Student: The target is the C-terminal domain-containing protein of the microcin J25-processing McjB family from Actinomycetes, possibly just one domain of it. Where does our 63-residue minibinder sit?

Target: MKARATALVKPAGNTFSGLPAAFSVLVAKVLGRQSPHRIRRVLTAVSRGARPATLAEAEAAHRAVLGSSVMMAGDGCLPRSIAVALLCRLRGRWPTWHVGAQIHPFRAHSWVVAEGVAVGETGDMSRWKSLITVGSQGDPR

Starting binder: MTPEELGIKLVYKYLEKLQRETGGHPSNEQAEQYLQELVADFAAAEGISEKEARAFFERLINN

Structure prediction before any mutation:
């Protein structure tokens, strides 16, 4: 995935993307307090009209979200995934947003996918069962 | 509400409870306790045994 590093070595421009990222983080924190089904309904509506995000776009949004709130790097995966999707939406794009679970052990996780890649995830994602998915207009459900 | 919709709702209810009550760092034993509460709640709501409810969640999430 990120085997090529020729163009993305310097994230020096992230300061100008920080205000939309901070706004997306704030909205994501509020929305993340809602039930998963309400979150799904809101994100489905918000995603209308957006085209699928490229991997580069989703990765840039992910970095910007992490740069705007250190809490987003920790166990706060639900607000983080929402913030990344919302920031992509402000830029006219939508990654596929997921909320899922596993049983062994019983845990929740939330993430985004662009071009088939789980953005910002380093582990084996096959352990997570996606239970709620919000894709772009061109994707099923 | 379908059993799948109820099951997903209860999964997130108990996962939120787990996160809140353990400070986000549950042991595997703690996580199993919340899973068992989820199973009991679903079994009561659906009028089935806890064994059947546990099998339902194994299919819903592991399969």
């Amino acid at each position: 995935m990120k085997a090529r590093a020729t163009a993305l070595v310097k994230p020096a421009g992230n300061t100008f993307s920080g205000l939309p990222a901070a706004f997306s983080v704030l909205v994501a924190k509020v929305l993340g307090r809602q039930s998963p089904h309400r979150i799904r309904r809101v994100l489905t509506a918000v995603s209308r009209g957006a085209r699928p995000a490229t991997l580069a776009e989703a990765e840039a949004a992910h970095r910007a979200v992490l740069g705007s709130s250190v809490m987003m790097a920790g166990d706060g995966c639900l607000p983080r995934s929402i913030a990344v999707a919302l920031l992509c939406r402000l830029r006219g794009r939508w990654p596929t947003w997921h909320v899922g679970a596993q049983i062994h052990p019983f845990r929740a996780h939330s993430w985004v996918v662009a071009e088939g890649v789980a953005v910002g995830e380093t582990g084996d994602m096959s352990r997570w069962k996606s239970l709620i998915t919000v894709g772009s207009q061109g994707d099923p459900r | 509400m379908t059993p799948e919709e109820l099951g997903i709702k209860l999964v997130y209810k108990y996962l939120e409870k787990l996160q809140r009550e353990t400070g986000g760092h549950p042991s595997n034993e703690q996580a199993e306790q919340y899973l068992q509460e989820l199973v009991a709640d679903f079994a009561a709501a659906e009028g089935i045994s806890e064994k059947e409810a546990r099998a339902f969640f194994e299919r819903l999430i592991n399969n």

Tutor: It covers the target's strands and loop from Val99 to Ala108, including Phe106, and reaches Pro36, Leu131 and Ile132. Every structure and every gain, loss or tie here is computed, not measured.

Student: Each step builds on the running best. Do tyrosine 12 to tryptophan and isoleucine 61 to glutamate make a stronger or weaker binder?

Tutor: Weaker, by prediction. In helix 1, Trp12 loses target Leu131. In helix 3, Glu61 hydrogen-bonds to the backbone of target Ile103 but gives up Ala101 and Gln102, perhaps a poor trade of packing for charge.

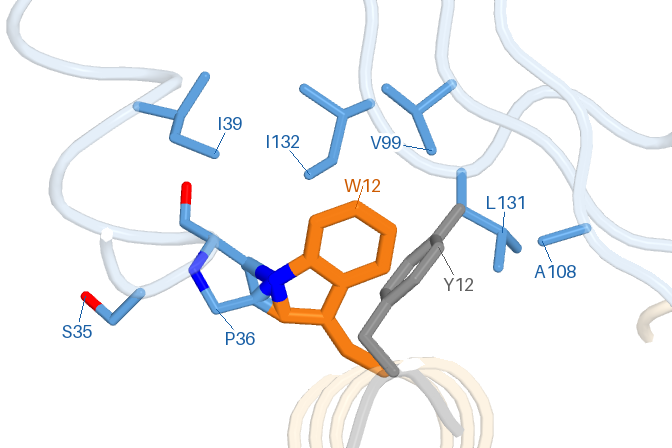
Tyrosine 12 to tryptophan, with the old side chain gray, the new orange, and target residues including Pro36 and Val99 blue. Here and below, any dashes link polar atoms that lie close in one sampled model; a bond that most other predictions lack is treated as absent in the text.

Student: What is the consequence of tyrosine 12 to valine with glutamate 58 to histidine?

Tutor: Greatly enhanced predicted binding, making this the running best. Val12 touches only target Pro36, while His58 still lies against target Ile103 and His104. The binder shifts, bringing its Leu15 onto target Cys77 and His109; losing the bulky ring may permit that.

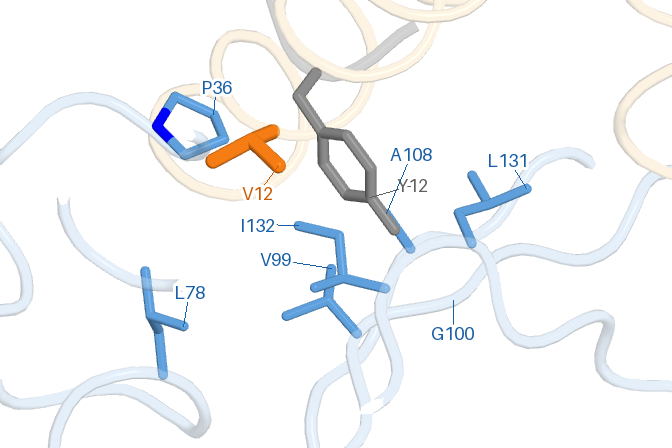
Tyrosine 12 to valine, near target Pro36, Val99 and Leu131.

Student: Do glutamate 16 to serine, glutamine 19 to tyrosine and leucine 35 to glutamine improve or worsen binding?

Tutor: They worsen it sharply in the prediction, leaving no reliable placement. Leu35, in helix 2, normally rests against target Ile103 and Phe106, so polarity there is one plausible cause.

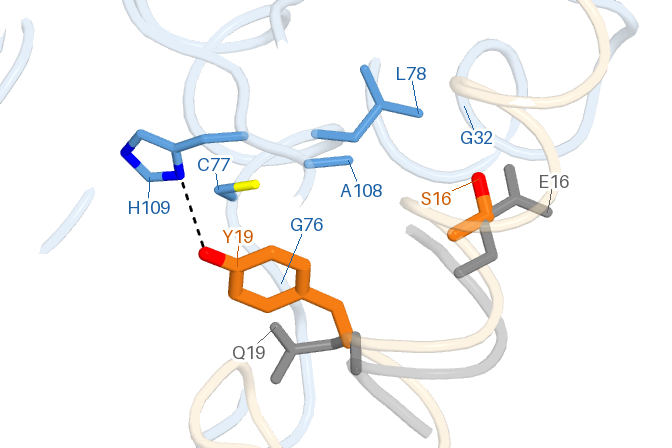
Glutamine 19 to tyrosine and glutamate 16 to serine, near target Gly32, Gly76 and Leu78.

Student: Which way does binding move with isoleucine 8 to tyrosine and alanine 31 to isoleucine?

Tutor: Downward, as modelled, and the binder docks differently. Its residue 8 leaves target Leu131 and Ile132 for Leu31, Gln34 and Arg38, while its Ile31 meets target Leu19, Pro20 and Phe23. The larger side chains may not fit the original arrangement.

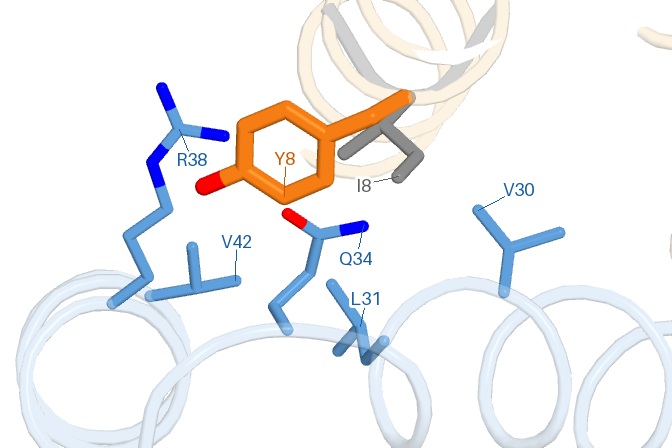
Isoleucine 8 to tyrosine, with the old binder overlaid on the new pose, near target Leu31, Gln34 and Arg38.

Student: How do lysine 9 to alanine and leucine 15 to methionine affect recognition?

Tutor: Predicted recognition improves, and both substitutions are kept. Ala9 retains target Pro36. Met15 keeps leucine's partners and adds target Leu78 and Ser110, suggesting that a longer, flexible chain fills this pocket better.

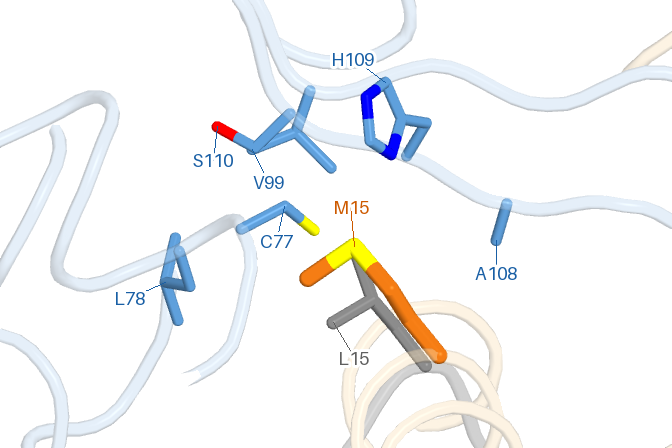
Leucine 15 to methionine, near target Cys77, Leu78 and Ser110.

Student: Would glutamate 5 to threonine and methionine 15 to tryptophan give a stronger or weaker binder?

Tutor: Much weaker, by prediction. Thr5 settles against target His37, but Trp15 abandons target Cys77, Leu78, His109 and Ser110 for Phe106 and Arg107. Despite hydrogen-bonding to the backbone of target Ala108, the ring seems too large for the pocket.

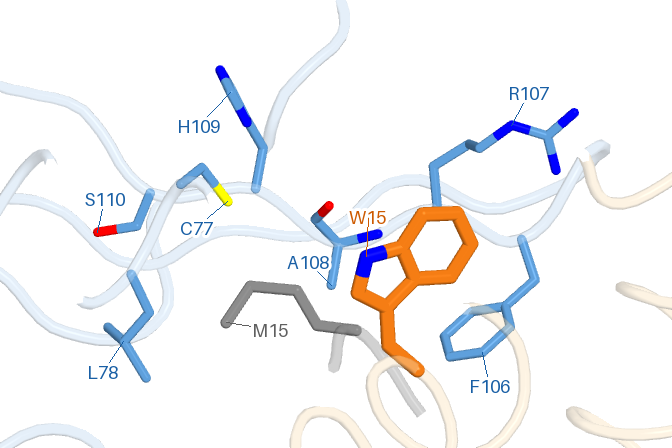
Methionine 15 to tryptophan, near target Cys77, Phe106 and Ala108.

Student: What follows from histidine 58 to glutamate with asparagine 62 to serine?

Tutor: Essentially unaltered predicted binding, so the running best stands. Either residue at 58 touches target Ile103 and hydrogen-bonds to His104, and binder position 62 only grazes the surface.

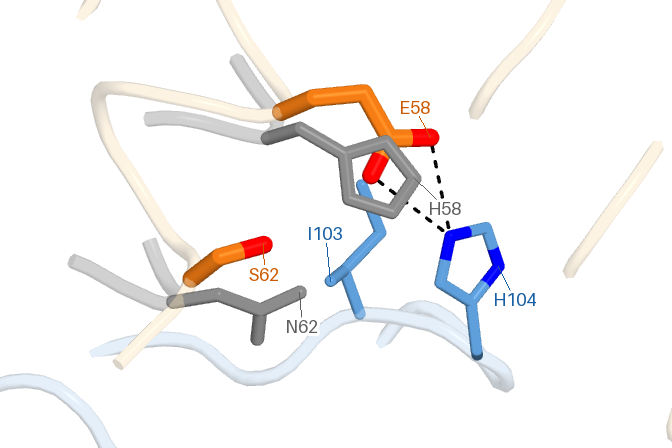
Histidine 58 to glutamate and asparagine 62 to serine, near target Ile103 and His104.

Student: Do valine 11 to phenylalanine and leucine 35 to lysine help or hurt?

Tutor: They hurt badly in the model, which finds no dependable pose. Phenylalanine may crowd target Leu131, valine's partner, and lysine would bring charge against the target's nonpolar Ile103 and Phe106.

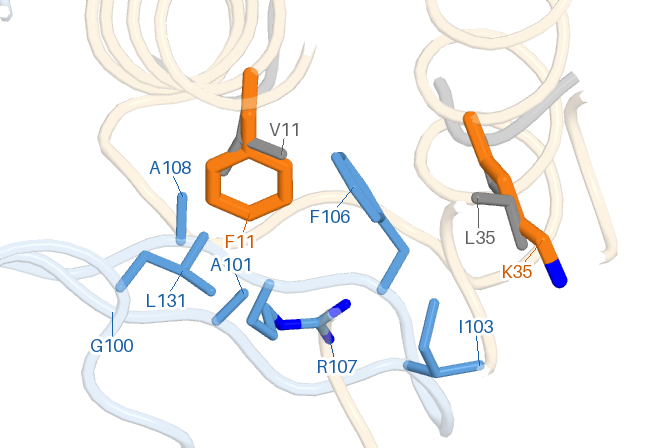
Valine 11 to phenylalanine and leucine 35 to lysine, near target Ile103, Phe106 and Leu131.

Student: What is the direction for tyrosine 34 to methionine and asparagine 63 to lysine?

Tutor: Downward, as computed. Binder position 34 still meets target Phe106, and 63 still just brushes target Lys129. The contacts don't explain the drop, though the lysines might repel.

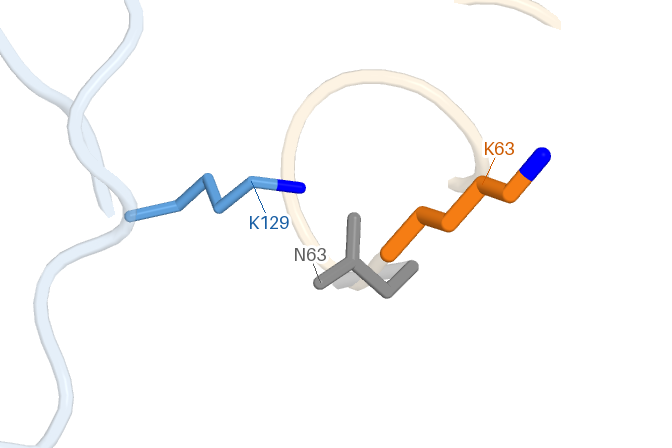
Asparagine 63 to lysine, near target Lys129.

Student: What happens to recognition with glutamine 19 to glutamate and leucine 60 to phenylalanine?

Tutor: It is predicted to stay much the same, and neither is kept. Glu19 adds a hydrogen bond to the backbone of target Cys77, and Phe60 takes over leucine's contact with target Leu131. An extra bond need not bring a net gain.

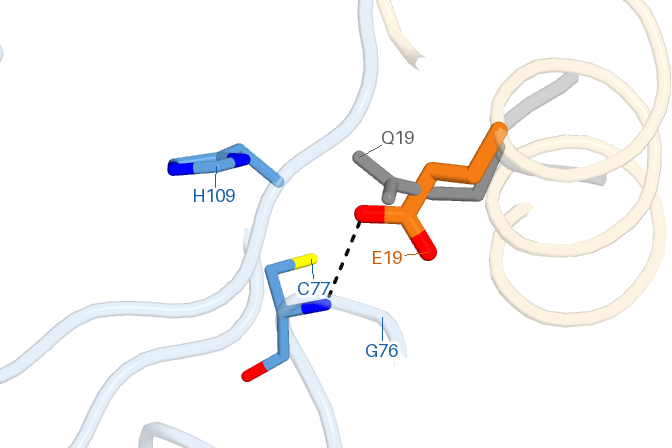
Glutamine 19 to glutamate, near target Gly76, Cys77 and His109.

Student: Stronger or weaker with proline 26 to phenylalanine and alanine 31 to valine?

Tutor: Far weaker, by prediction, with no trustworthy placement. The binder's loop residue Pro26 normally lies against target Arg107 and hydrogen-bonds to it through its own backbone. Replacing it may loosen the loop, while Val31 may crowd target Phe106.

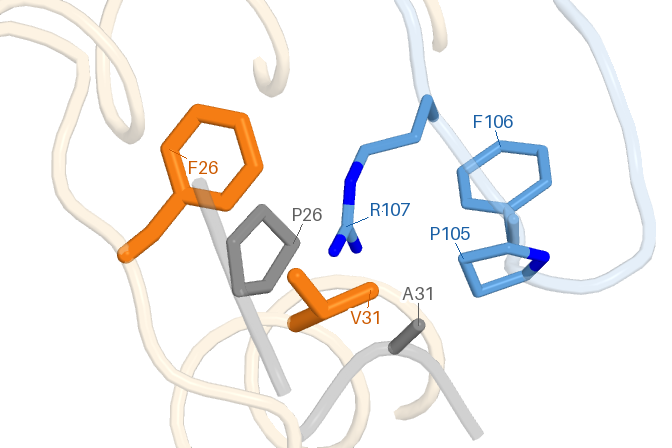
Alanine 31 to valine and proline 26 to phenylalanine, near target Pro105, Phe106 and Arg107.

Student: How would you summarise isoleucine 8 to methionine, alanine 31 to asparagine and leucine 35 to phenylalanine?

Tutor: Greatly reduced predicted binding. Met8 loses target Ile132, and Asn31 trades target Phe106 for a hydrogen bond to Arg107. Phe35 keeps its partners, but binder Tyr14 and Tyr34 lose target Phe106, suggesting that added bulk disturbs packing there.

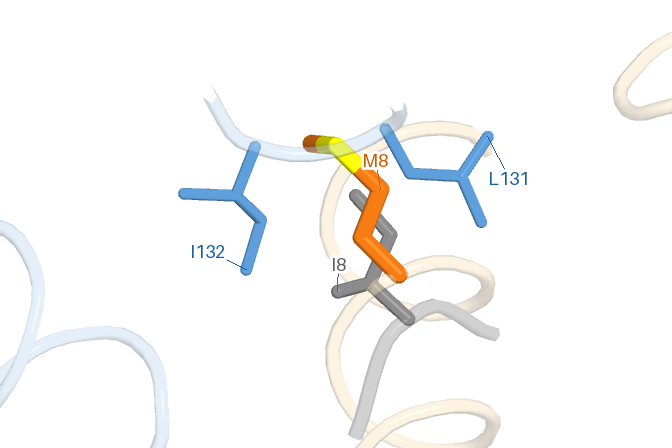
Isoleucine 8 to methionine, near target Leu131 and Ile132.

Student: Do alanine 31 to serine and leucine 60 to phenylalanine improve or worsen binding?

Tutor: They are expected to worsen it, although Ser31 hydrogen-bonds to target Arg107 and the Phe106 backbone. Phe60, still against target Leu131, appeared in a neutral pair earlier, so suspicion falls on serine, whose hydroxyl may be costly to bury.

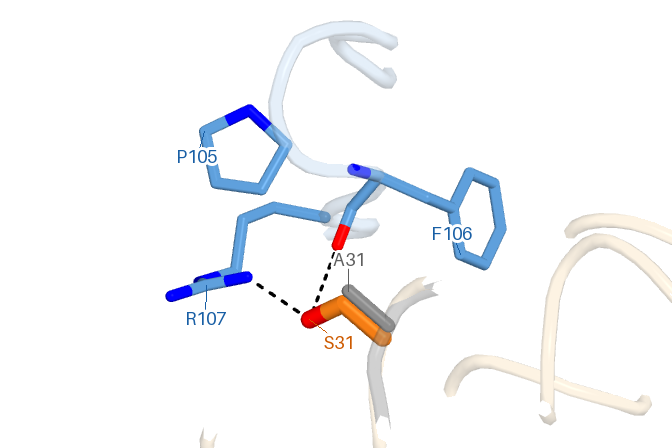
Alanine 31 to serine, near target Phe106 and Arg107.

Student: Which way do glutamate 16 to arginine, leucine 18 to isoleucine and histidine 58 to glutamate take binding?

Tutor: Upward, as modelled, giving a new running best. The long Arg16 reaches target Arg33 and hydrogen-bonds to the backbones of Gly32 and Gln34, where glutamate hardly made contact. Ile18 gains target Phe106, and binder Gln19 bonds to the backbone of target Gly74. Glu58 keeps histidine's contacts, so the helix 1 substitutions are likelier contributors, though neither is isolated.

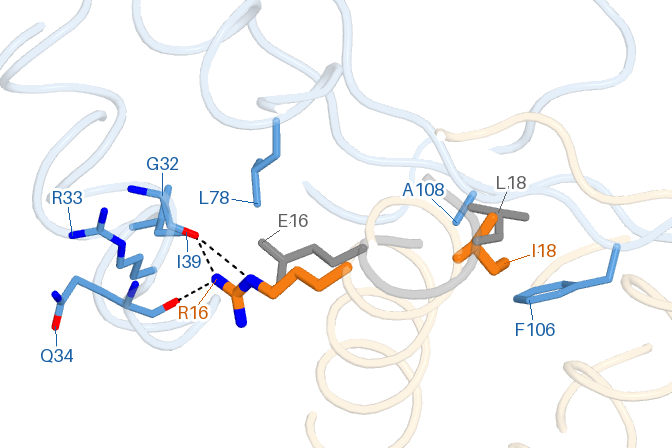
Glutamate 16 to arginine and leucine 18 to isoleucine, near target Gly32, Gln34 and Phe106.

Student: How does recognition respond to valine 12 to isoleucine, glutamine 19 to tyrosine and leucine 35 to valine?

Tutor: It suffers in the prediction. Ile12 adds target Val99, but Tyr19 loses the bond to target Gly74, and the shorter Val35 no longer reaches target Ile103. Those losses may outweigh the gain.

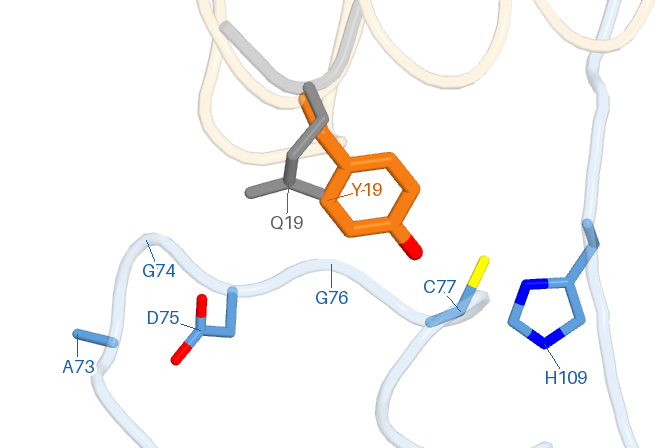
Glutamine 19 to tyrosine, near target Gly74 and Gly76.

Student: Stronger or weaker with methionine 15 to histidine, glutamine 19 to asparagine and asparagine 62 to tyrosine?

Tutor: Weaker, as computed. His15 hydrogen-bonds to target Ser110 but loses Cys77 and Leu78, which probably prefer a nonpolar partner. Asn19 seems too short to keep the bond to target Gly74, and Tyr62 simply retains target Ile103.

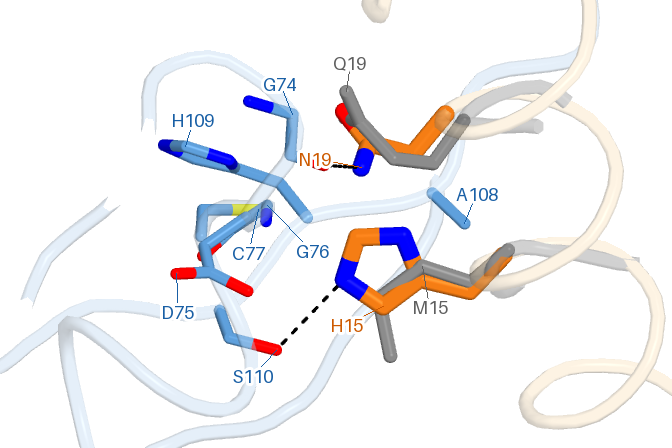
Methionine 15 to histidine and glutamine 19 to asparagine, near target Gly74, Cys77 and Ser110.

Student: Which design comes out best overall?

Tutor: The one carrying Ala9, Val12, Met15, Arg16 and Ile18, with position 58 back at glutamate. Its predicted binding is far better than the start's, and its interface is modelled with confidence.

Best binder: MTPEELGIALVVKYMRKIQRETGGHPSNEQAEQYLQELVADFAAAEGISEKEARAFFERLINN

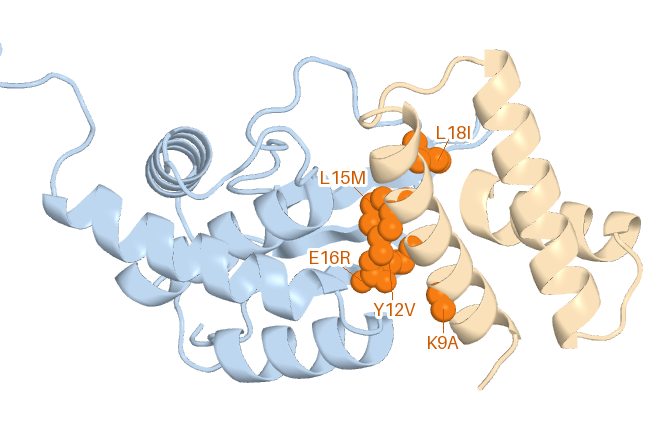
The final complex, with the target pale blue, the binder pale orange and side chains that differ from the start as orange spheres.

Student: So what does this target want from a binder?

Tutor: The predictions favor moderately sized nonpolar side chains along binder helix 1: Ile8 and Val11 against target Leu131, a compact Val12 against target Pro36, and a flexible Met15 between target Cys77, Leu78, Ala108 and His109. Around target Ile103 and Phe106, they favor the binder's aliphatic Ile18, Leu35, Leu38 and Ile61.

At the edges, they favor long polar side chains, Arg16 and Gln19, that reach the target's backbone, with Pro26 beside target Arg107 and either glutamate or histidine at 58 beside target His104.

They argue against aromatic bulk at binder positions 8, 11, 12 and 15, anything larger than alanine at 31, and polarity or charge at 35 or 61. Because the substitutions come in groups, each of these single-position preferences remains an inference.